# Designing an antibody Fv against the GRAM domain of human GRAM domain-containing protein 4

Target sequence: GNFHEIFNLTENERPLAVCENGWRCCLINRDRKMPTDYIRNGVLYVTENYLCFESSKSGSSKRNKVIKLVDITDIQKYK

Starting Fv, numbered sequentially along each chain: VH: QVELVQSGAEVKKPGESLKISCKGSGYDFDYGKLGWVRQAPGKGLEWMGIIIVIIDETRYSPSFQGQVTISADKSISTAYLQWSSLKASDTAMYYCATETEEIDALEYWGQGTLVTVSS VL: DIALTQPASVSGSPGQSITISCTGTSSNIGKYDYVSWYQQHPGKAPKLMIYDVSNRPSGVSNRFSGSKSGNTASLTISGLQAEDEADYYCSSHTDGGIYFVFGGGTKLTVL

The predicted pose of the binder on its target:
Amino acid sequence: GNFHEIFNLTENERPLAVCENGWRCCLINRDRKMPTDYIRNGVLYVTENYLCFESSKSGSSKRNKVIKLVDITDIQKYK
Amino acid sequence: QVELVQSGAEVKKPGESLKISCKGSGYDFDYGKLGWVRQAPGKGLEWMGIIIVIIDETRYSPSFQGQVTISADKSISTAYLQWSSLKASDTAMYYCATETEEIDALEYWGQGTLVTVSS
Amino acid sequence: DIALTQPASVSGSPGQSITISCTGTSSNIGKYDYVSWYQQHPGKAPKLMIYDVSNRPSGVSNRFSGSKSGNTASLTISGLQAEDEADYYCSSHTDGGIYFVFGGGTKLTVL
């Protein structure tokens, strides 16, 4: 119920219907050296303007990620 | 209720192989990180290694690298610790323990599997 | 393969506060906030008491608190009770492929 508070977004930003409840996922950033830092479990949402990742950790709003879609320059599939 | 249930005690001879198991329930096993910890009789805890289940990657303590194999079978929510050739010095209690999605620490522990290796 | 250094034993009387130290290096405790503390009673599996330096899991008494300064983490038990008599282990996550190290353990005796 607190999507906009979690991501610090205006109430006009809403998850698209296809991911309204979010997609369970694992955020991986291999630029980090600590496995705990480069592997974060959570839920992914997409809005009209943002890609929003909510970490599964308690009290972890600072580990959440909000990326403007206009800032994304490339998307590739990996296995 | 999160639960880690380990396979039963083992009595083995030097040179024999062994695979012990740890079955998780009550949490999302695939998103957990499951570690193995050795405690020799009367001694402290020794971290052996961990499997990051979702990406199937392992990390081993240098003391145990090449000495054991850690693996998991996600379809049955079970992790394994395996020796190809046991030594008497492998006699110890072996615990599995997991980091769940929420906490970066070994939050839940199995009951332990006692492995005795003697001639 | 550097273990974290803990005193072998500490003791206290009921009602007192005691502190157990855990000294690592600038590569683990000094670098990251992934410090945890575990309590182990004889014949039992360890129990997580503190994670992320100072956080208590649900169900752990607020008599247990954690902190760190530089390369040294501390577990403090206030209002010491007989059931606190146990072995205590610190741990830290690390980088460099090792992932995790334990301290050598501290036996707490309640006199």
């Amino acid at each position: 119920g607190n999507f906009h508070e979690i991501f610090n977004l205006t109430e006009n930003e809403r998850p698209l219907a296809v991911c309204e409840n979010g997609w369970r996922c694992c955020l991986i950033n291999r630029d980090r050296k600590m496995p705990t830092d480069y592997i974060r479990n959570g839920v992914l949402y997409v809005t009209e303007n943002y890609l929003c990742f909510e970490s599964s950790k308690s009290g972890s709003s600072k580990r959440n990620k909000v990326i403007k879609l206009v800032d994304i320059t490339d998307i590739q599939k990996y296995k | 209720q999160v639960e880690l249930v380990q396979s039963g005690a083992e009595v083995k001879k030097p040179g024999e192989s062994l695979k012990i198991s740890c079955k998780g329930s009550g949490y999302d096993f695939d998103y957990g990180k499951l570690g193995w910890v050795r405690q020799a009789p009367g001694k402290g805890l020794e971290w052996m290694g961990i499997i990051i289940v979702i990406i199937d990657e392992t990390r081993y303590s240098p003391s145990f690298q090449g000495q054991v194999t850690i693996s998991a079978d996600k379809s049955i929510s079970t992790a394994y610790l395996q020796w190809s050739s046991l030594k008497a010095s492998d006699t110890a209690m072996y615990y599995c323990a997991t980091e769940t999605e929420e906490i970066d620490a070994l939050e839940y522990w199995g009951q332990g599997t006692l492995v005795t290796v003697s001639s | 393969d550097i273990a974290l250094t803990q005193p072998a034993s500490v003791s206290g009387s009921p009602g007192q506060s005691i502190t157990i130290s855990c000294t690592g290096t600038s590569s683990n405790i000094g670098k990251y906030d992934y410090v945890s503390w575990y309590q182990q009673h004889p014949g039992k599996a360890p129990k997580l008491m503190i994670y992320d330096v100072s956080n208590r899991p649900s169900g752990v008494s607020n008599r247990f608190s954690g902190s760190k300064s530089g390369n040294t983490a501390s577990l403090t038990i206030s209002g010491l009770q007989a059931e606190d008599e146990a072995d205590y282990y610190c741990s830290s996550h690390t980088d460099g492929g090792i992932y995790f190290v334990f301290g050598g353990g501290t036996k707490l005796t309640v006199l």

All structures and binding outcomes here are computed predictions, not assay results.

## Heavy CDR1, heavy CDR3 and the light loops

In round 1, heavy Y31I/K33M/E101D is predicted to impair binding and is dropped. In the starting design, heavy Y31 lies against target R24, C25 and N41, heavy K33 grazes I39, and heavy E101 pairs with R24. The mutant cannot be placed reliably, so its contacts offer no explanation.

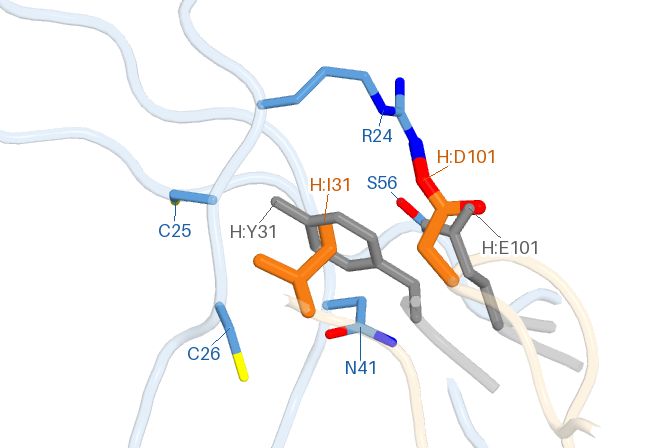
Heavy E101D and Y31I beside target R24, C25, C26, N41 and S56, with old side chains gray, new ones orange and target residues blue. Only one of the repeated predictions is pictured each time, with dashes for its possible hydrogen bonds; the text follows the consensus of the predictions, so the two can differ.

In round 2, heavy E101D with light Y32M scores above the start and becomes the current lead. The shorter aspartate keeps the salt bridge to target R24 and hydrogen-bonds to N41 instead of S56, while light M32 gives up the tyrosine's contact with target M34. Aspartate may fit this polar site better, though neither mutation is tested alone.

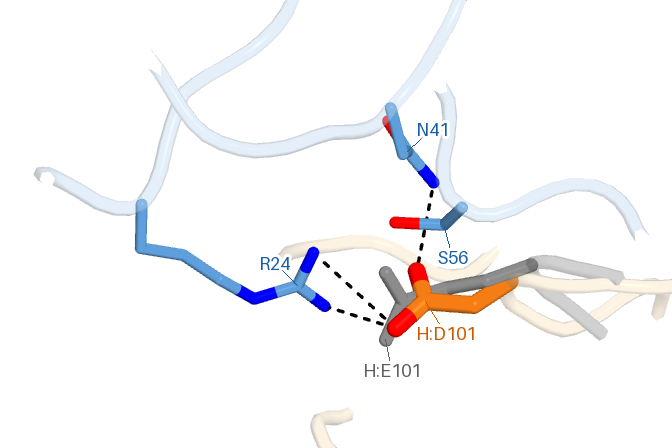
Heavy E101D beside target R24, N41 and S56.

Round 3 tries heavy Y31I with light Y34N/Y99I, and the modelled interface deteriorates sharply. No dependable pose emerges. Three rings are removed: heavy Y31 from target R24, C25 and N41, light Y34 from M34, and light Y99 from the edge of P35. Lost aromatic packing is a plausible cause.

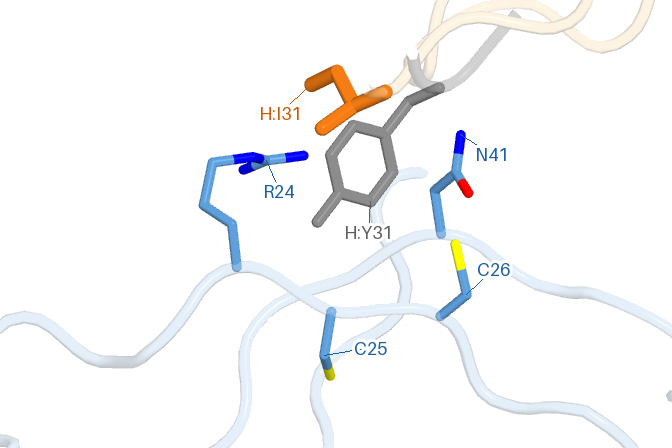
Heavy Y31I beside target R24, C25, C26 and N41.

In round 4, heavy Y31F/I103T with light F100R is predicted to improve binding and is carried forward. Heavy F31 loses the tyrosine's hydrogen bond to the target R24 backbone but keeps the ring packing and backbone bond to N41. Heavy T103 only brushes target K57, and light R100 has no lasting contact. The gain may be indirect: the Fv shifts, and heavy E102 forms hydrogen bonds with target K57 and S58.

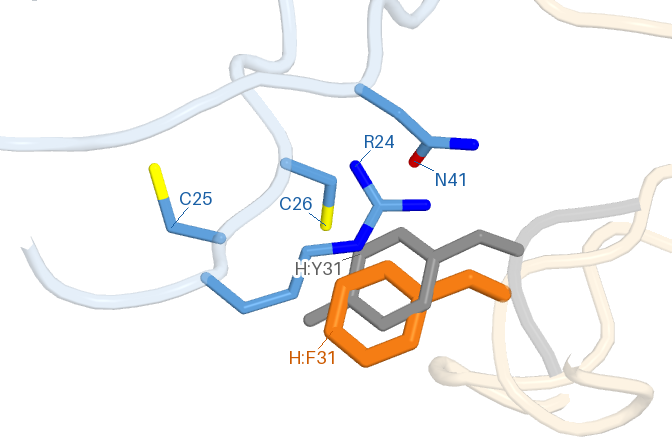
Heavy Y31F beside target R24, C25, C26 and N41.

In round 5, heavy D101E with light K31G/G96E scores level with the current lead and is not kept. The longer glutamate pairs with target R40 in place of R24, so one salt bridge may compensate for the other. Neither new light residue holds a target contact.

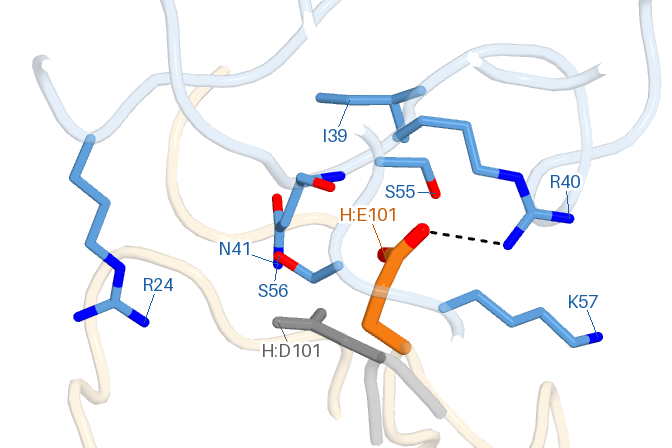
Heavy D101E beside target R24, I39, R40, N41, S55, S56 and K57.

## Heavy CDR2 and the light loops

Round 6 brings heavy R59W with light T94A, which is predicted to bind slightly better and becomes the current lead. The arginine hydrogen-bonds to target Y38 but sits near the positive R30. Tryptophan gives up that bond while still resting on Y38, and probably relieves some repulsion. Light position 94 makes no steady contact in either form.

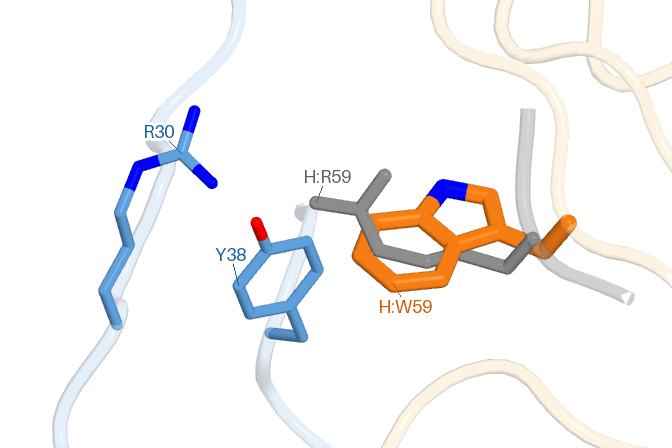
Heavy R59W beside target R30 and Y38.

In round 7, heavy D56S with light N55K/G96P is predicted to be tolerated, with no gain, and the current lead stands. None of the original residues engages the target. Light P96 now grazes target M34, and light K31, M32 and D95 settle against that methionine without evident benefit.

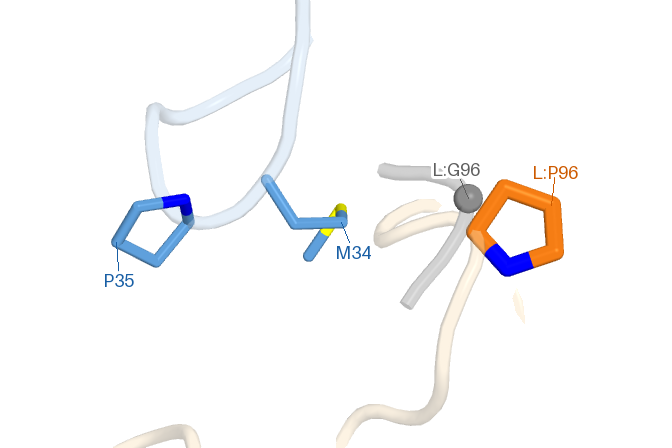
Light G96P beside target M34 and P35.

In round 8, heavy V53I/D56S with light G96P is predicted to be advantageous and is adopted. None of the three has a persistent target contact, although heavy E57 gains packing against target Y38. Comparison with round 7 points to adding heavy V53I or omitting light N55K. A subtle adjustment of the loop is possible, but the contacts explain little.

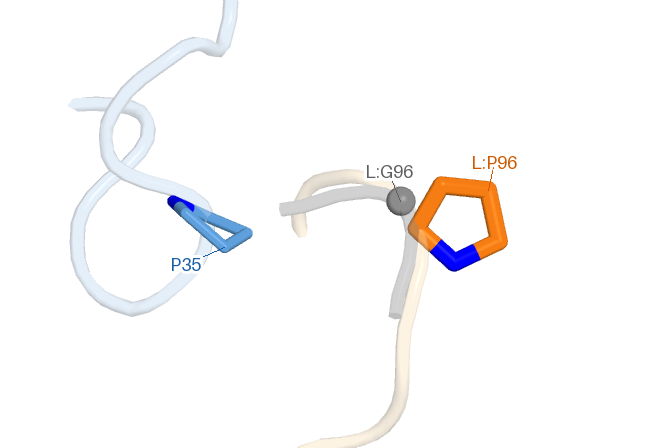
Light G96P beside target P35.

In round 9, heavy W59R with light K31G probably scores below the current lead and is set aside. The arginine regains its hydrogen bond to target Y38 but again puts positive charge near R30, consistent with round 6. Light G31 only skims target M34, and light Y34 loses a hydrogen bond to target D37.

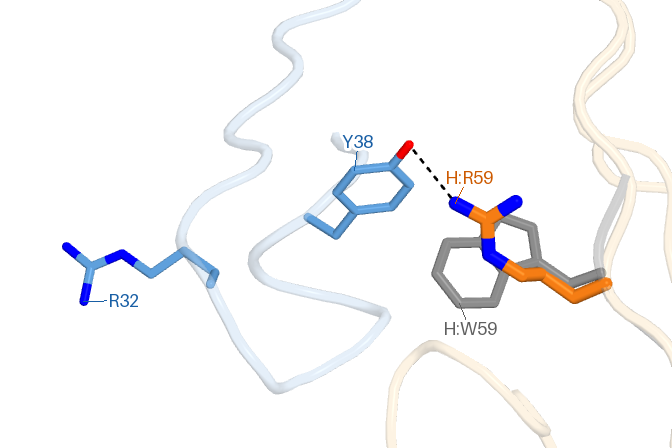
Heavy W59R beside target R32 and Y38.

## Around target R24, N41 and K57

In round 10, heavy F31Y/T103I is predicted to bind far worse. Heavy F31 covers target R24, C25 and N41 in the current lead, and heavy T103 lies at the edge of K57. Restoring the starting residues leaves no trustworthy pose, so why they fare poorly in this background is unclear.

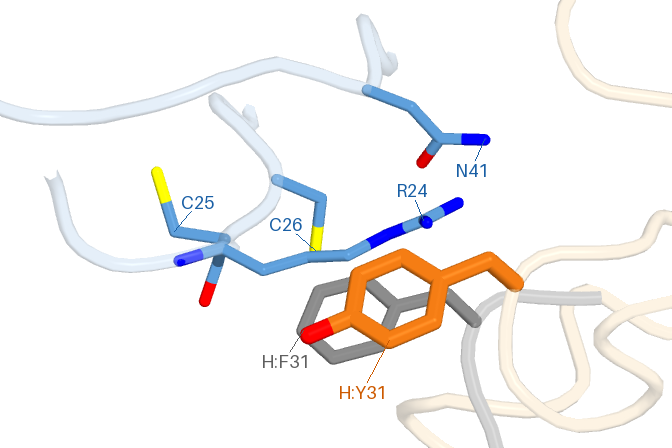
Heavy F31Y beside target R24, C25, C26 and N41.

With heavy I52A/W59R/D101G in round 11, the modelled interface deteriorates greatly. Alanine loses most of the isoleucine's packing on target Y38 and I39, and glycine forfeits the R24 salt bridge and N41 hydrogen bond. Heavy R59 still touches target Y38. Heavy D28 picks up R24, apparently without making up for the losses.

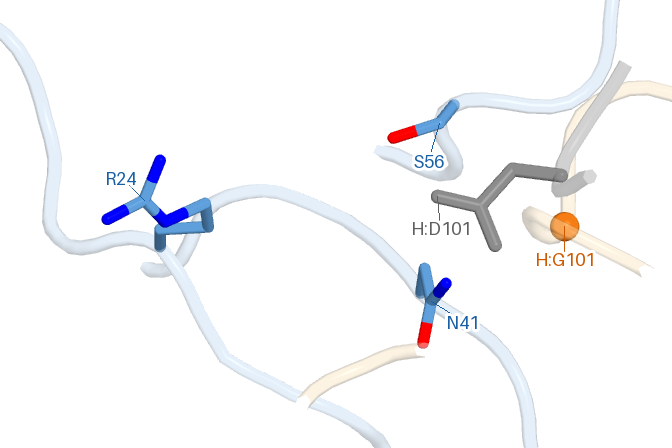
Heavy D101G beside target R24, N41 and S56.

In round 12, heavy F31W/E102Q with light D52I scores far below the current lead. The bulkier tryptophan lies against target C26 instead of N41, and heavy D101 loses its bridge to R24. Light I52 cannot replace the aspartate's bridge to target K57. Heavy Q102 keeps the glutamate's hydrogen bonds, making the lost charge pairs the likelier cause.

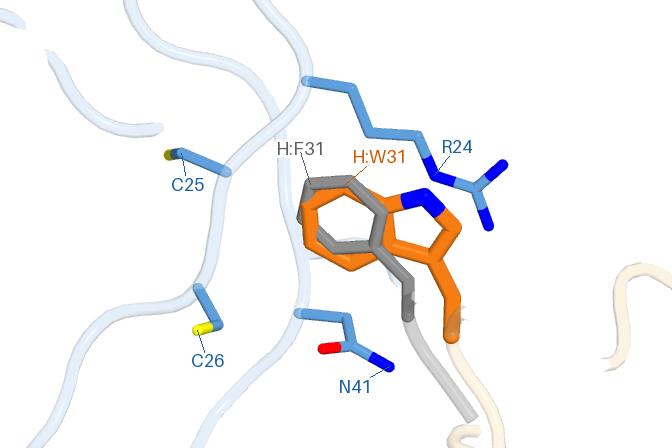
Heavy F31W beside target R24, C25, C26 and N41.

Round 13 combines heavy F31Y with light R100G and is predicted to impair binding. Tyrosine regains the hydrogen bond to the target R24 backbone, but bonds from heavy E102 to K57 and from light Y34 to D37 disappear. Light position 100 has no stable contact either way, so any effect it has is presumably indirect.

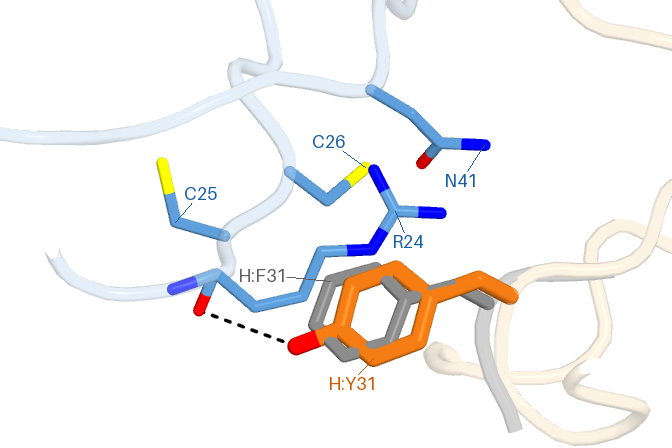
Heavy F31Y beside target R24, C25, C26 and N41.

In round 14, heavy F31M/W59I with light D52H is predicted to be severely damaging. It removes the rings lying on target N41 and Y38, along with the acid paired with K57. Without a reliable pose, these losses cannot be weighed separately.

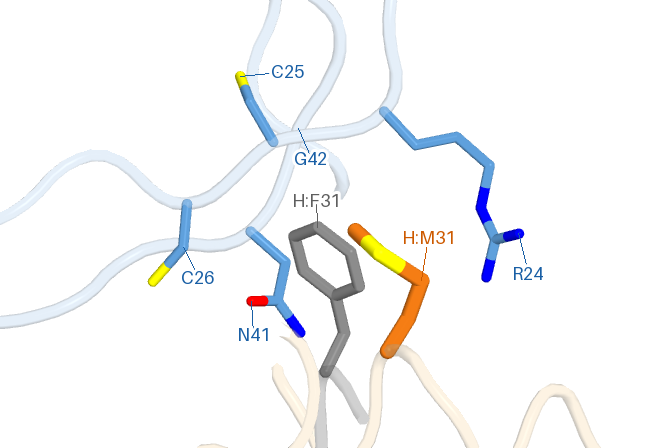
Heavy F31M beside target R24, C25, C26, N41 and G42.

In round 15, heavy D101A/T103E with light I98S is predicted to bind much worse. Alanine abandons target R24, N41 and S56, the Fv shifts, and heavy E102 loses its bonds to K57 and S58. A new salt bridge from heavy E103 to target K57 and a hydrogen bond from light S98 to the target K33 backbone seem insufficient compensation.

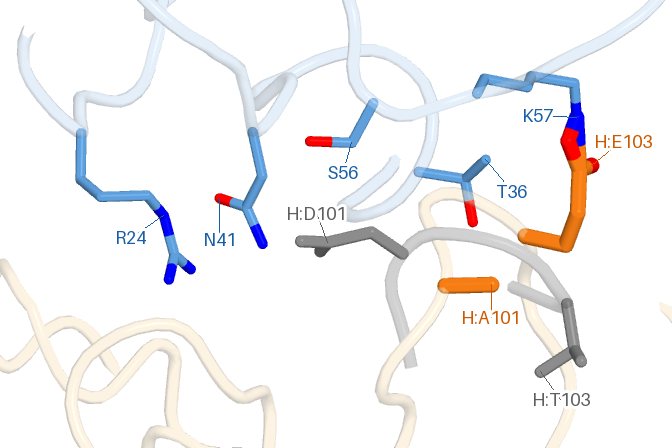
Heavy D101A and T103E beside target R24, T36, N41, S56 and K57.

## The acids of heavy and light CDR2

In round 16, heavy E57G/D101E scores far below the current lead. Glycine removes the salt bridge to target R30 and the contacts with Y38, while heavy E101 again turns from R24 to R40 and the pose moves. Since heavy D101E is tolerated in round 5, the glycine or the combination is the likelier problem.

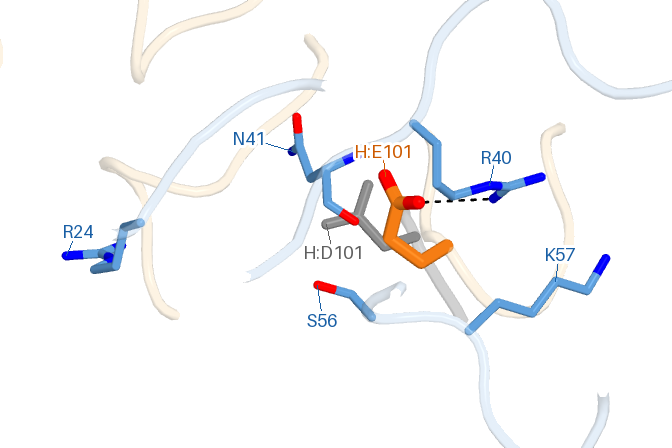
Heavy D101E beside target R24, R40, N41, S56 and K57.

In round 17, light K31M/D52Y is predicted to impair binding heavily. Light position 31 has no steady contact before or after, whereas the tyrosine trades a salt bridge with target K57 for glancing contact with K57 and S61. The Fv shifts and heavy CDR2 loses packing on target I28 and Y38, suggesting that the bridge helps orient the binder.

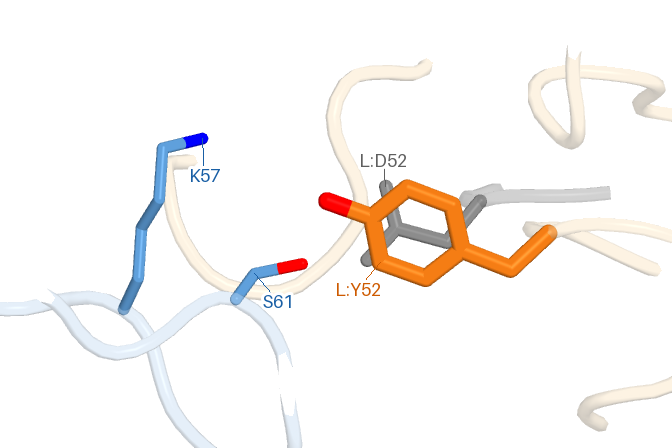
Light D52Y beside target K57 and S61.

In round 18, heavy E57V/W59R scores about the same as the current lead and is not kept. Valine loses the contacts with target R30 and Y38, and arginine hardly reaches Y38. The heavy E57 salt bridge therefore looks dispensable here, and the trouble in round 16 may lie in glycine's flexibility or its pairing with heavy D101E.

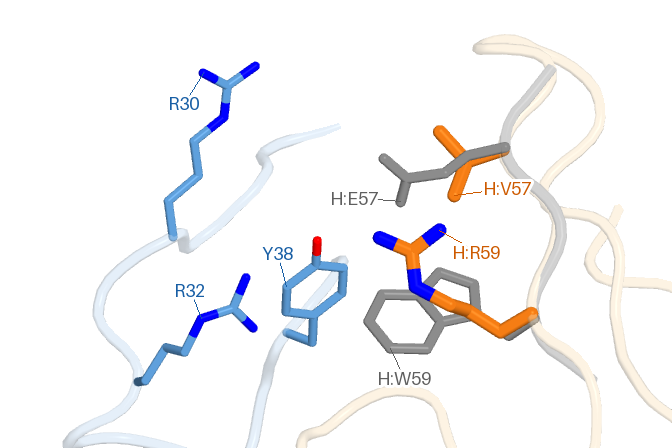
Heavy E57V and W59R beside target R30, R32 and Y38.

## The whole interface

The best design is the one from round 8, carrying heavy Y31F/V53I/D56S/R59W/E101D/I103T and light Y32M/T94A/G96P/F100R. It is predicted to bind far better than the start, with moderate confidence in the modelled interface.

Final sequence: VH: QVELVQSGAEVKKPGESLKISCKGSGYDFDFGKLGWVRQAPGKGLEWMGIIIIIISETWYSPSFQGQVTISADKSISTAYLQWSSLKASDTAMYYCATETDETDALEYWGQGTLVTVSS VL: DIALTQPASVSGSPGQSITISCTGTSSNIGKMDYVSWYQQHPGKAPKLMIYDVSNRPSGVSNRFSGSKSGNTASLTISGLQAEDEADYYCSSHADPGIYRVFGGGTKLTVL

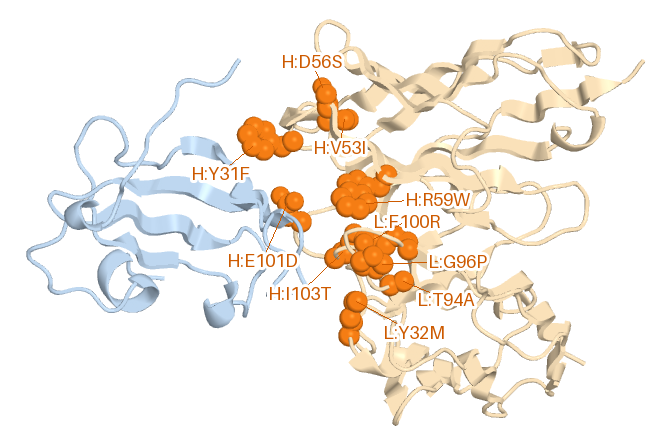
The final complex, with the target pale blue, the binder pale orange and side chains that differ from the start as orange spheres.

The predictions favor acids facing this target's basic residues, with hydrophobic packing alongside. Because mutations always come in groups, preferences at single positions are inferences. Aspartate suits heavy 101, where it reaches target R24 and N41, and light 52, where it pairs with K57. Heavy E102, heavy D104 and light Y34 extend this polar network across target D37, R40, K57, S58 and R63. Phenylalanine is favored at heavy 31, against target R24, C25 and N41. Isoleucines at heavy 52 and 55 cover target Y38, I39 and I28, and tryptophan at heavy 59 is mildly preferred beside Y38.

The predictions disfavor cutting heavy 101 to glycine or alanine, removing the charge at light 52, and placing a non-aromatic residue or tryptophan at heavy 31. Glycine at heavy 57 also warrants caution. New contacts elsewhere do not rescue the modelled designs that lose the acids at heavy 101 or light 52.